# Substitutions in a minibinder against a DUF370 domain-containing protein

The target was a DUF370 domain-containing protein from Bacillota, possibly a single domain of it.

Target sequence: MYLHLGQDTVIQTKDIIGIFDLENSTISKYTREYLAKAEKEGKVVNVSMEMPKSFVLCCDRAEQITVYISQISSTTLLKRSRFMENLSNV

Starting binder sequence: SPYEDPNDSPEVKRLKREVKEQIMKLLGVSEDKARAHVKALVHIFKPLNPDKLAEYLKRLLDFILMARARGIVIEYPHLPEAFLNYMKAEDN

In silico complex, binder last:
């Protein structure tokens, strides 16, 4: 099962660990410091150049971590991920 | 289990196992997904202060135990955000 994050970016829902609202999460210094480090380590994928609204934390089967920054709101991504999860449960 | 960092102290190894087990109970997820959560959260913690990894894992464990005892429902993809908000609130 997959989730579209915008543009040409598609991820597997099984790899998703967290979906964050970007504006609210970055009030925290913990989130800002993490995102800065992740970017410096090359783990951040900016899905588009539009105003970012969310980030998605993924860990794949090889335990590689990727952070996707998306223009799609965390609420919309969560709704889409629940729909995809329901299809896989059939 | 086998993807633990070999440089972890005995205390960190124990805390990771306990957190993994509590995530499974809190979120109703498989062991593999709980391990992925622990790995991702450790990845978040290390840039903050690698010398405080055990402290952050203890705070995470305490948060999860509290949430379970109070019947707080946390949806699967919200645990990392909920914990980071908890840490911010504790620090203030």
């Amino acid at each position: 099962m997959y989730l579209h994050l915008g543009q040409d970016t598609v991820i597997q829902t099984k790899d998703i660990i967290g979906i964050f609202d970007l504006e609210n999460s970055t009030i925290s210094k913990y989130t800002r410091e993490y995102l800065a480090k992740a970017e410096k380590e090359g783990k951040v994928v900016n899905v588009s150049m539009e105003m970012p609204k969310s980030f998605v934390l993924c860990c794949d089967r090889a335990e590689q971590i990727t952070v996707y920054i998306s223009q799609i709101s965390s609420t919309t991504l969560l709704k889409r991920s629940r729909f995809m999860e329901n299809l896989s449960n059939v | 289990s086998p993807y633990e960092d070999p440089n972890d102290s005995p205390e960190v190894k124990r805390l990771k196992r306990e957190v993994k087990e509590q995530i499974m109970k809190l979120l109703g997820v498989s062991e593999d997904k709980a391990r992925a959560h622990v790995k991702a959260l450790v990845h978040i913690f290390k840039p903050l202060n690698p010398d405080k990894l055990a402290e952050y894992l203890k705070r995470l464990l305490d948060f999860i135990l509290m949430a379970r005892a109070r019947g707080i429902v946390i949806e699967y993809p919200h645990l990392p955000e909920a914990f980071l908000n908890y840490m911010k609130a504790e620090d203030n």

All structures and outcomes described here are computational predictions, and none was measured in a laboratory.

## Trial 1: L84Y

Relative to the starting design, L84Y was predicted to weaken binding greatly. In binder helix 4, leucine had only grazed target F20, S28, Y30 and T31. With tyrosine, the binder could not be placed reliably, suggesting that this site had too little room for an aromatic ring.

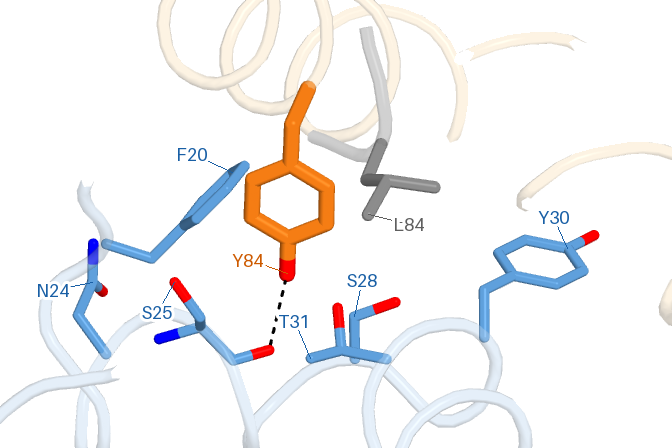
L84Y near target F20, S28, Y30 and T31, with the old side chain in gray, the new one in orange and target residues in blue. Throughout, dashed lines are the polar contacts of just the one model drawn; only those that persist from model to model count as bonds in the text.

## Trial 2: E81M

E81M, also in helix 4, was predicted to be damaging. The glutamate had rested against target F20 and hydrogen-bonded to target S25 and the D21 backbone. The variant gave no dependable bound arrangement, plausibly because methionine could not replace the carboxylate's hydrogen bonds.

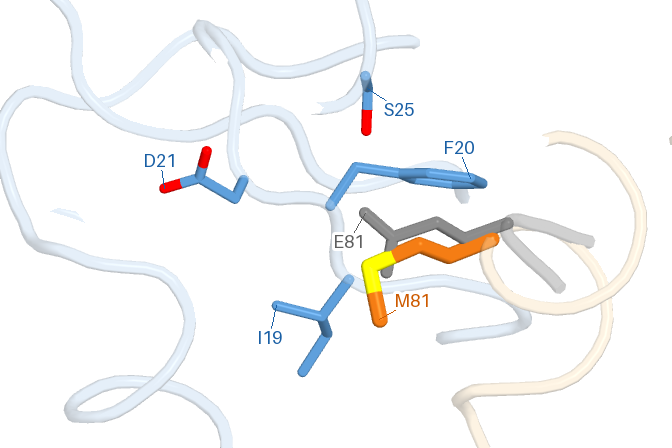
E81M with target I19, F20, D21 and S25.

## Trial 3: E75D

The loop substitution E75D was predicted to be tolerated. Aspartate preserved the salt bridge to target R82, so the shorter acidic side chain apparently sufficed. It brought no advantage, and the starting design remained the current lead.

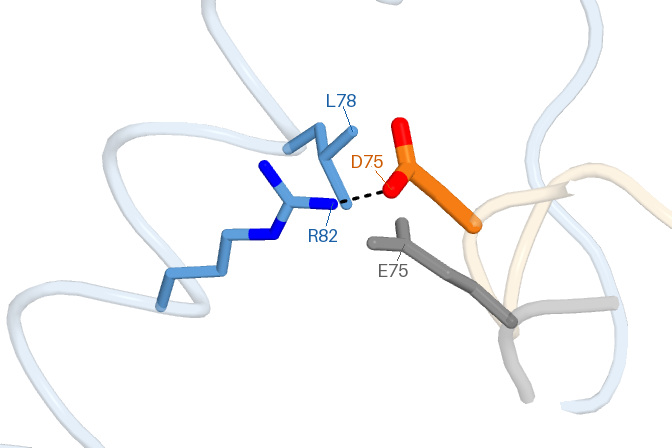
E75D beside target L78 and R82.

## Trial 4: A36F

A36F was predicted to strengthen binding greatly and became the current lead. Alanine, in binder helix 2, had scarcely reached target I17, whereas phenylalanine lay against target D15, I17 and C59. The ring probably helped by covering strand surface that alanine left open. Elsewhere, binder L48 and E81 gained packing with target Y34 and S25, respectively, and the binder L84 backbone hydrogen-bonded to target S28.

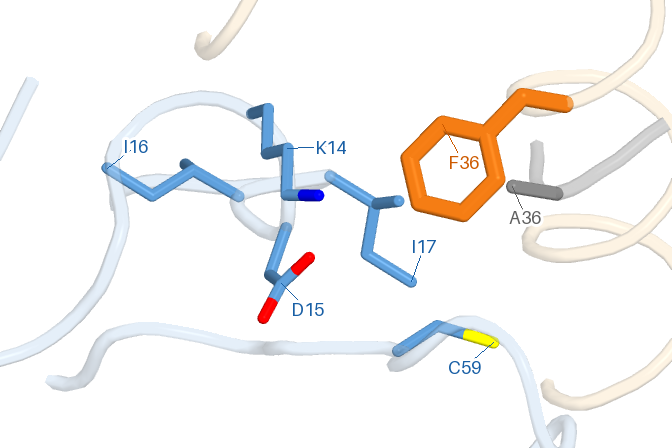
A36F with target K14, D15, I16, I17 and C59.

## Trial 5: H37I

Added to the A36F design, H37I was predicted to be severely damaging. This helix 2 histidine had leaned on target I17, but isoleucine kept no consistent contact. A side chain branched close to the backbone may have been unable to reach where the flat ring did. New contacts from binder Y76 and P80 to target I16 and I17 did not compensate.

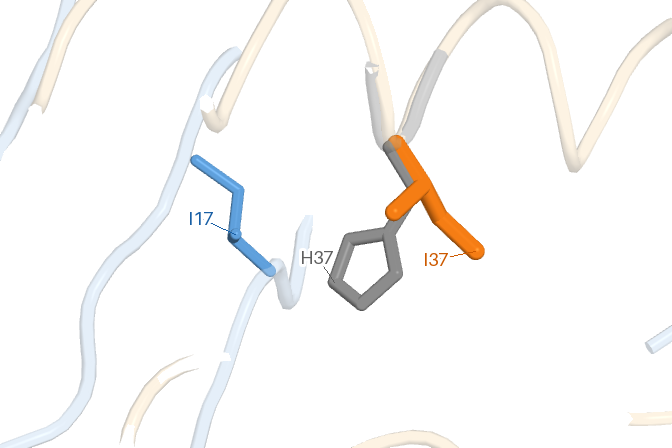
H37I beside target I17.

## Trial 6: H43Y

Farther along helix 2, H43Y was predicted to weaken binding sharply. Tyrosine retained the histidine's packing against target I65 and also reached target K43, while binder P77 lost contact with target G18. These modest changes did not readily explain so large a penalty.

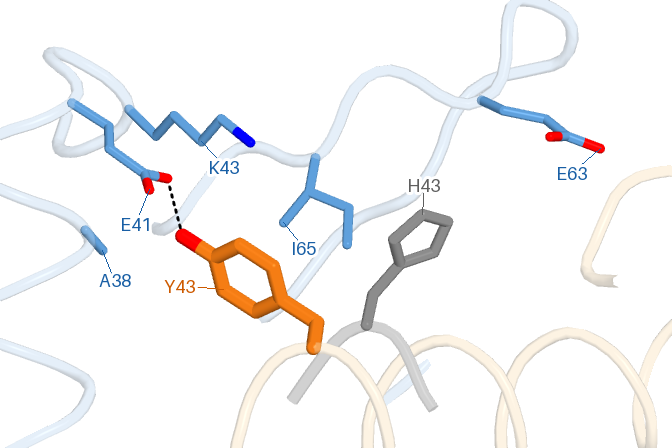
H43Y with target A38, E41, K43, E63 and I65.

## Trial 7: P77L

P77L was predicted to be highly damaging. The loop proline had nestled against target G18, I19 and L78, with a main-chain hydrogen bond to I19. Leucine kept that bond, but its packing shifted to target I16 and I19. Binder E75 lost its packing with target L78, and binder L84 its contacts with target S28 and Y30. Proline's rigid ring may have held the loop in a shape that also positioned helix 4.

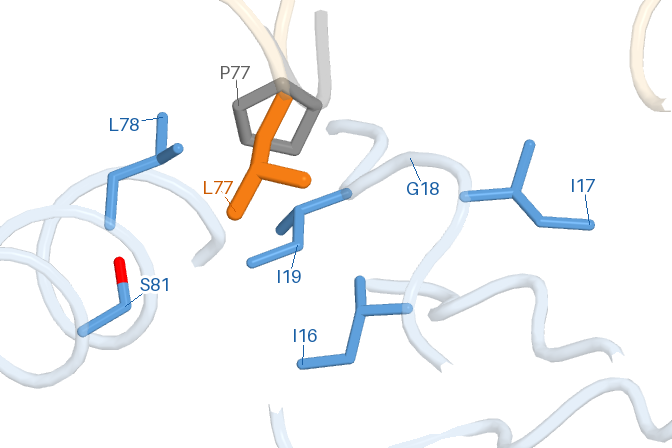
P77L among target I16, I17, G18, I19 and L78.

## Trial 8: P80I+L84K

Together, P80I+L84K were predicted to weaken binding severely. In helix 4, binder P80 had contacted target F20, while binder L84 lay against target Y30 and T31 and made a backbone hydrogen bond to S28. No reliable complex emerged for the variant. Extra bulk beside target F20 or a charge at a packed site could have been responsible, but the effects were not separated.

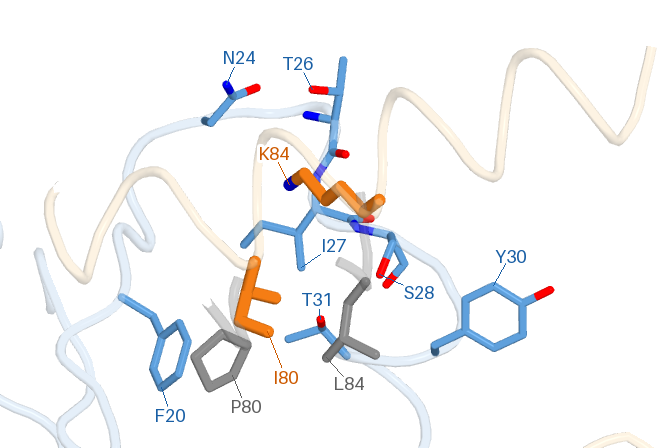
P80I+L84K near target F20, N24, S28, Y30 and T31.

## Trial 9: I44M+P80F

The pair I44M+P80F was predicted to be strongly damaging. In helix 2, methionine kept the isoleucine's contact with target Y34 but lost L57. In helix 4, phenylalanine kept the proline's contact with target F20 and added I17. Binder E75 lost packing with target L78, and binder L84 its hydrogen bond to target S28. The interface may have shifted to fit the new side chains, although neither could be blamed alone.

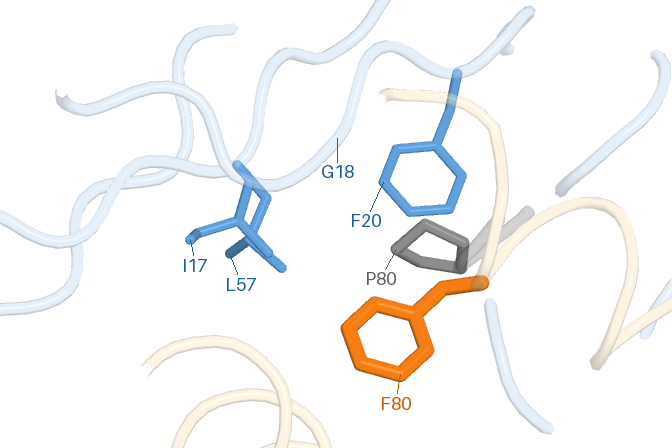
P80F with target I17, G18, F20 and L57.

## Trial 10: N85T

N85T was predicted to weaken binding. The helix 4 asparagine had brushed target N24, S25, I27 and S28, whereas threonine only skimmed S28. Such faint contacts offered little explanation, though threonine's branched side chain may have fitted this part of the helix less well.

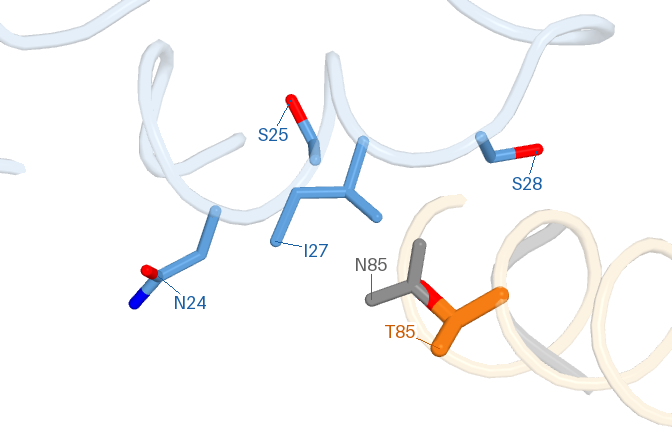
N85T near target N24, S25, I27 and S28.

## Trial 11: F36R+K88E

F36R+K88E was predicted to be advantageous and became the current lead. In helix 2, arginine gave up the phenylalanine's contact with target I17 but formed a salt bridge with target D15 and a hydrogen bond to the C59 backbone. It lay along target C59, D60 and R61, despite the like charge of R61. In helix 4, lysine had touched only target S28, while glutamate also reached target K29 and Y30 and hydrogen-bonded to the K29 backbone.

Binder Y76 and A40 gained contacts with target I16 and L57, respectively, although binder I44, E75 and P77 lost some packing. Better charge matching near target D15 and K29 was a plausible cause of the gain, but neither substitution was tested alone.

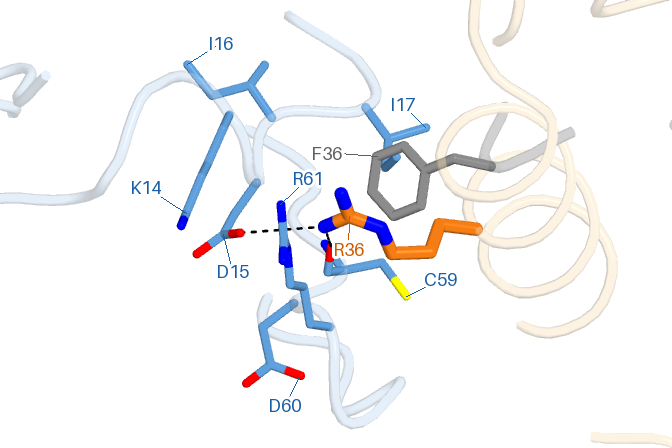
F36R with target D15, I17, C59, D60 and R61.

## Trial 12: Y76F

On the new lead, Y76F was predicted to leave binding essentially unchanged. Phenylalanine at this loop position still rested against target I16 but lacked the hydroxyl to hydrogen-bond with its backbone. That bond therefore appeared dispensable. With no gain from the exchange, tyrosine was retained.

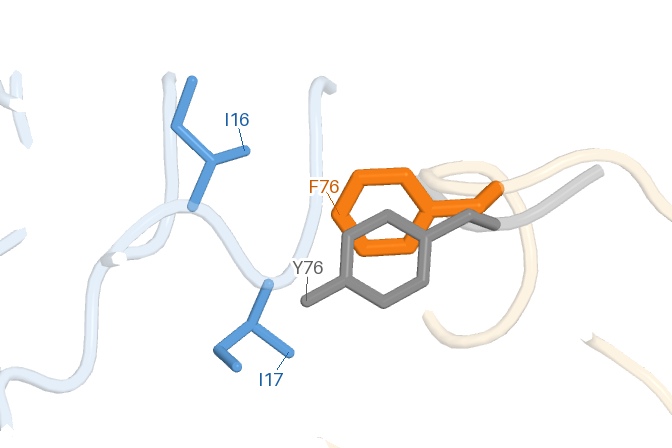
Y76F beside target I16 and I17.

## Trial 13: P80M

P80M was predicted to be damaging. Proline had sat against target G18 and F20; methionine kept F20, lost G18 and extended to target I17 and L57. As in the paired substitutions at this position, a larger residue accompanied a poorer result. A compact proline may have suited both the early part of helix 4 and its close approach to the target strand.

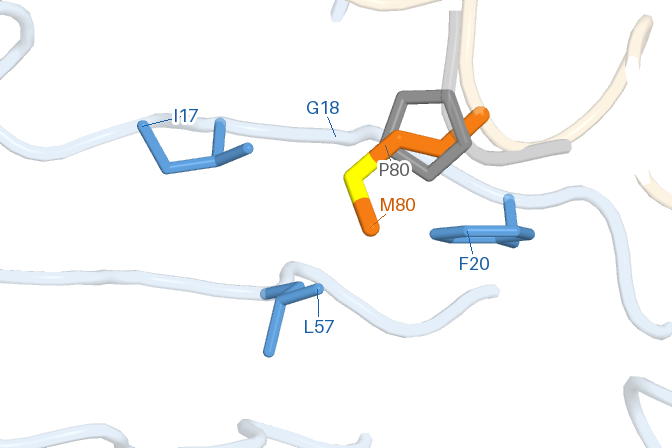
P80M with target I17, G18, F20 and L57.

## Trial 14: K33A

Shortening a helix 2 lysine through K33A was predicted to weaken binding. The lysine had lain alongside target K14 and hydrogen-bonded to its backbone, while alanine made no lasting contact. Binder R36 also lost packing with target D60, and a new contact between binder P80 and target I17 did not make up the difference. The long side chain probably helped tether this end of the helix.

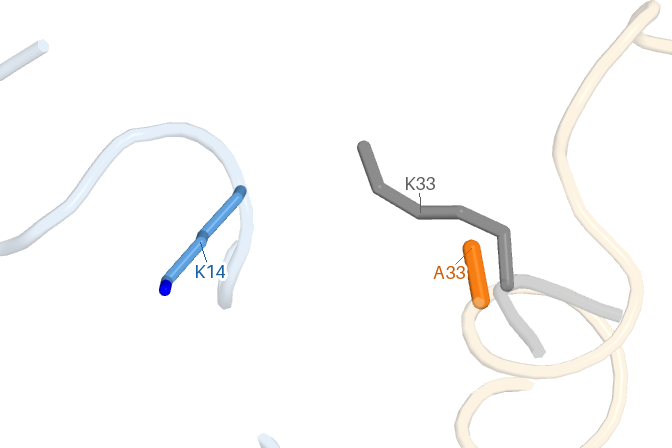
K33A beside target K14.

## Trial 15: P77L

Tested on the lead carrying R36 and E88, P77L was again predicted to weaken binding greatly. Leucine kept the proline's packing with target I19 and L78 and its main-chain bond to I19, and added target I16 and I17. However, binder Y76 lost its hold on target I16. The large penalty in both backgrounds suggested that loop shape mattered more than added hydrophobic contact.

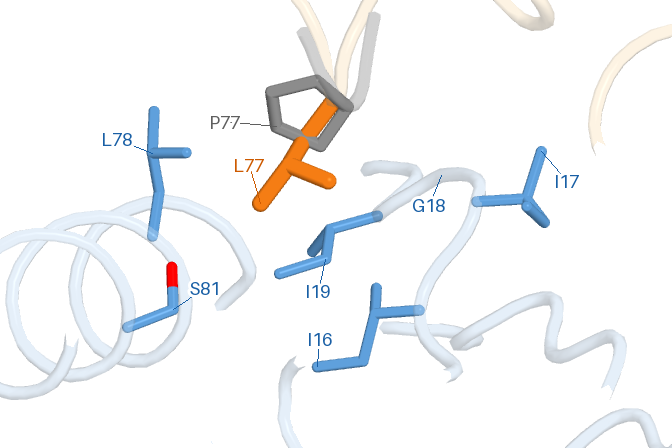
P77L with target I16, I17, G18, I19 and L78.

## Trial 16: L48Q+H78Q

L48Q+H78Q was predicted to be tolerated and was not carried forward. The helix 2 leucine had contacted target Y30, E33 and Y34, but its replacement did not engage the target consistently. In helix 4, glutamine kept the histidine's packing against target L78. Binder D91 lost its salt bridge to target K29, while binder H43 and P80 gained contacts with target K37 and I17. The losses may have been minor or offset by these gains.

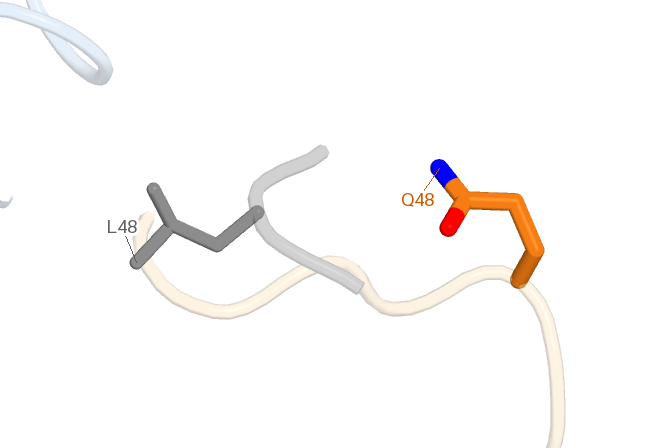
L48Q with the old binder superimposed on the new pose and no target residue near enough to be drawn.

## Trial 17: P47A

P47A was predicted to strengthen binding and joined the current lead. Like proline, alanine lay against target Y34 and K37 and made a backbone hydrogen bond to K37, so local contacts did not explain the gain. Proline tends to distort helices beyond their first turn, and alanine may have steadied helix 2. Elsewhere, binder P77 regained contact with target G18, and binder E88 hydrogen-bonded to target S28.

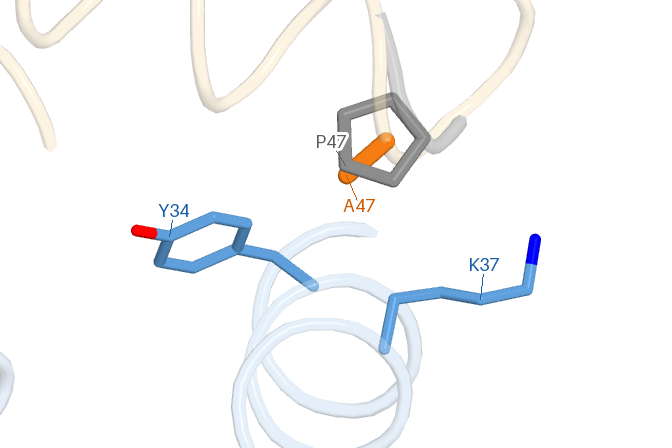
P47A beside target Y34 and K37.

## Trial 18: D32L

D32L was predicted to have no appreciable effect on binding and was not kept. The helix 2 aspartate had made only glancing contact with target R61, and leucine found no stable partner. The position seemed too peripheral for this exchange to matter.

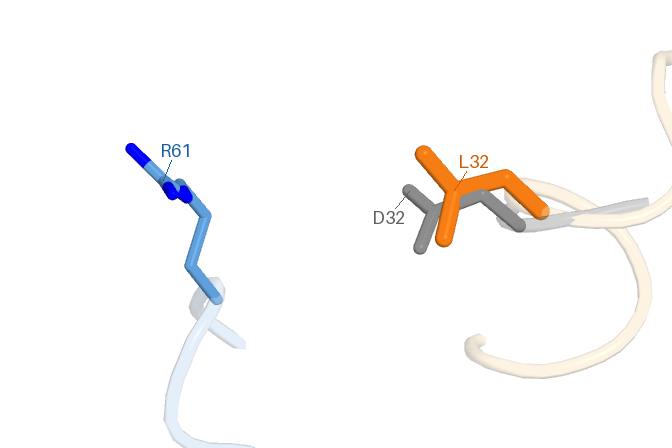
D32L near target R61.

## The final design: A36R+P47A+K88E

The best design overall came from trial 17 and differed from the start by A36R+P47A+K88E. It was predicted to bind far more strongly than the starting design, and its interface was modelled with confidence.

Final binder sequence: SPYEDPNDSPEVKRLKREVKEQIMKLLGVSEDKARRHVKALVHIFKALNPDKLAEYLKRLLDFILMARARGIVIEYPHLPEAFLNYMEAEDN

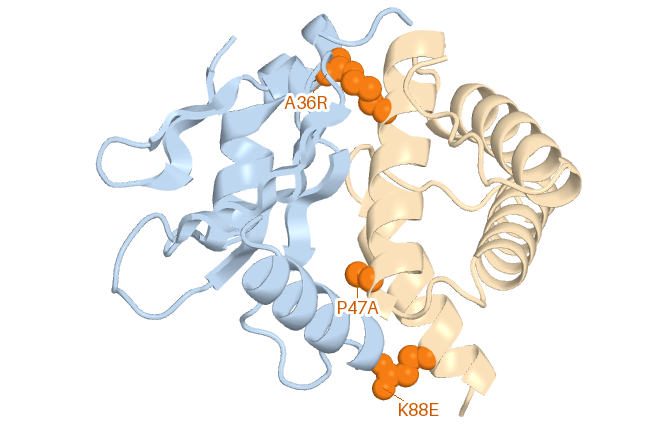
The whole final complex, with the target in pale blue, the binder in pale orange and the side chains of A36R, P47A and K88E as orange spheres.

## What the predictions favored against this target

In binder helix 2, the predictions favored a large side chain at position 36: phenylalanine against target I17 and C59 or, better still when paired with binder E88, arginine bridging to target D15. They also favored lysine at 33 for the target K14 backbone, histidines at 37 and 43 against target I17 and I65, and alanine over proline at 47.

In the binder loop and helix 4, compact prolines were preferred at 77 and 80, along the target strand from G18 to F20. The predictions also favored a hydrogen-bonding glutamate at 81 near target D21, leucine at 84 against target Y30 and T31, and asparagine over threonine at 85. Acidic binder residues 88 and 91 engaged target K29 and Y30 in the final model. The substitutions tried at binder positions 32, 75 and 76, and jointly at 48 and 78, made little difference.

The changes to avoid, by these predictions, were bulkier residues at binder positions 43, 77, 80 and 84, isoleucine at 37, and removal of the hydrogen-bonding groups at 33 and 81. Touching more of the target did not by itself improve predicted binding.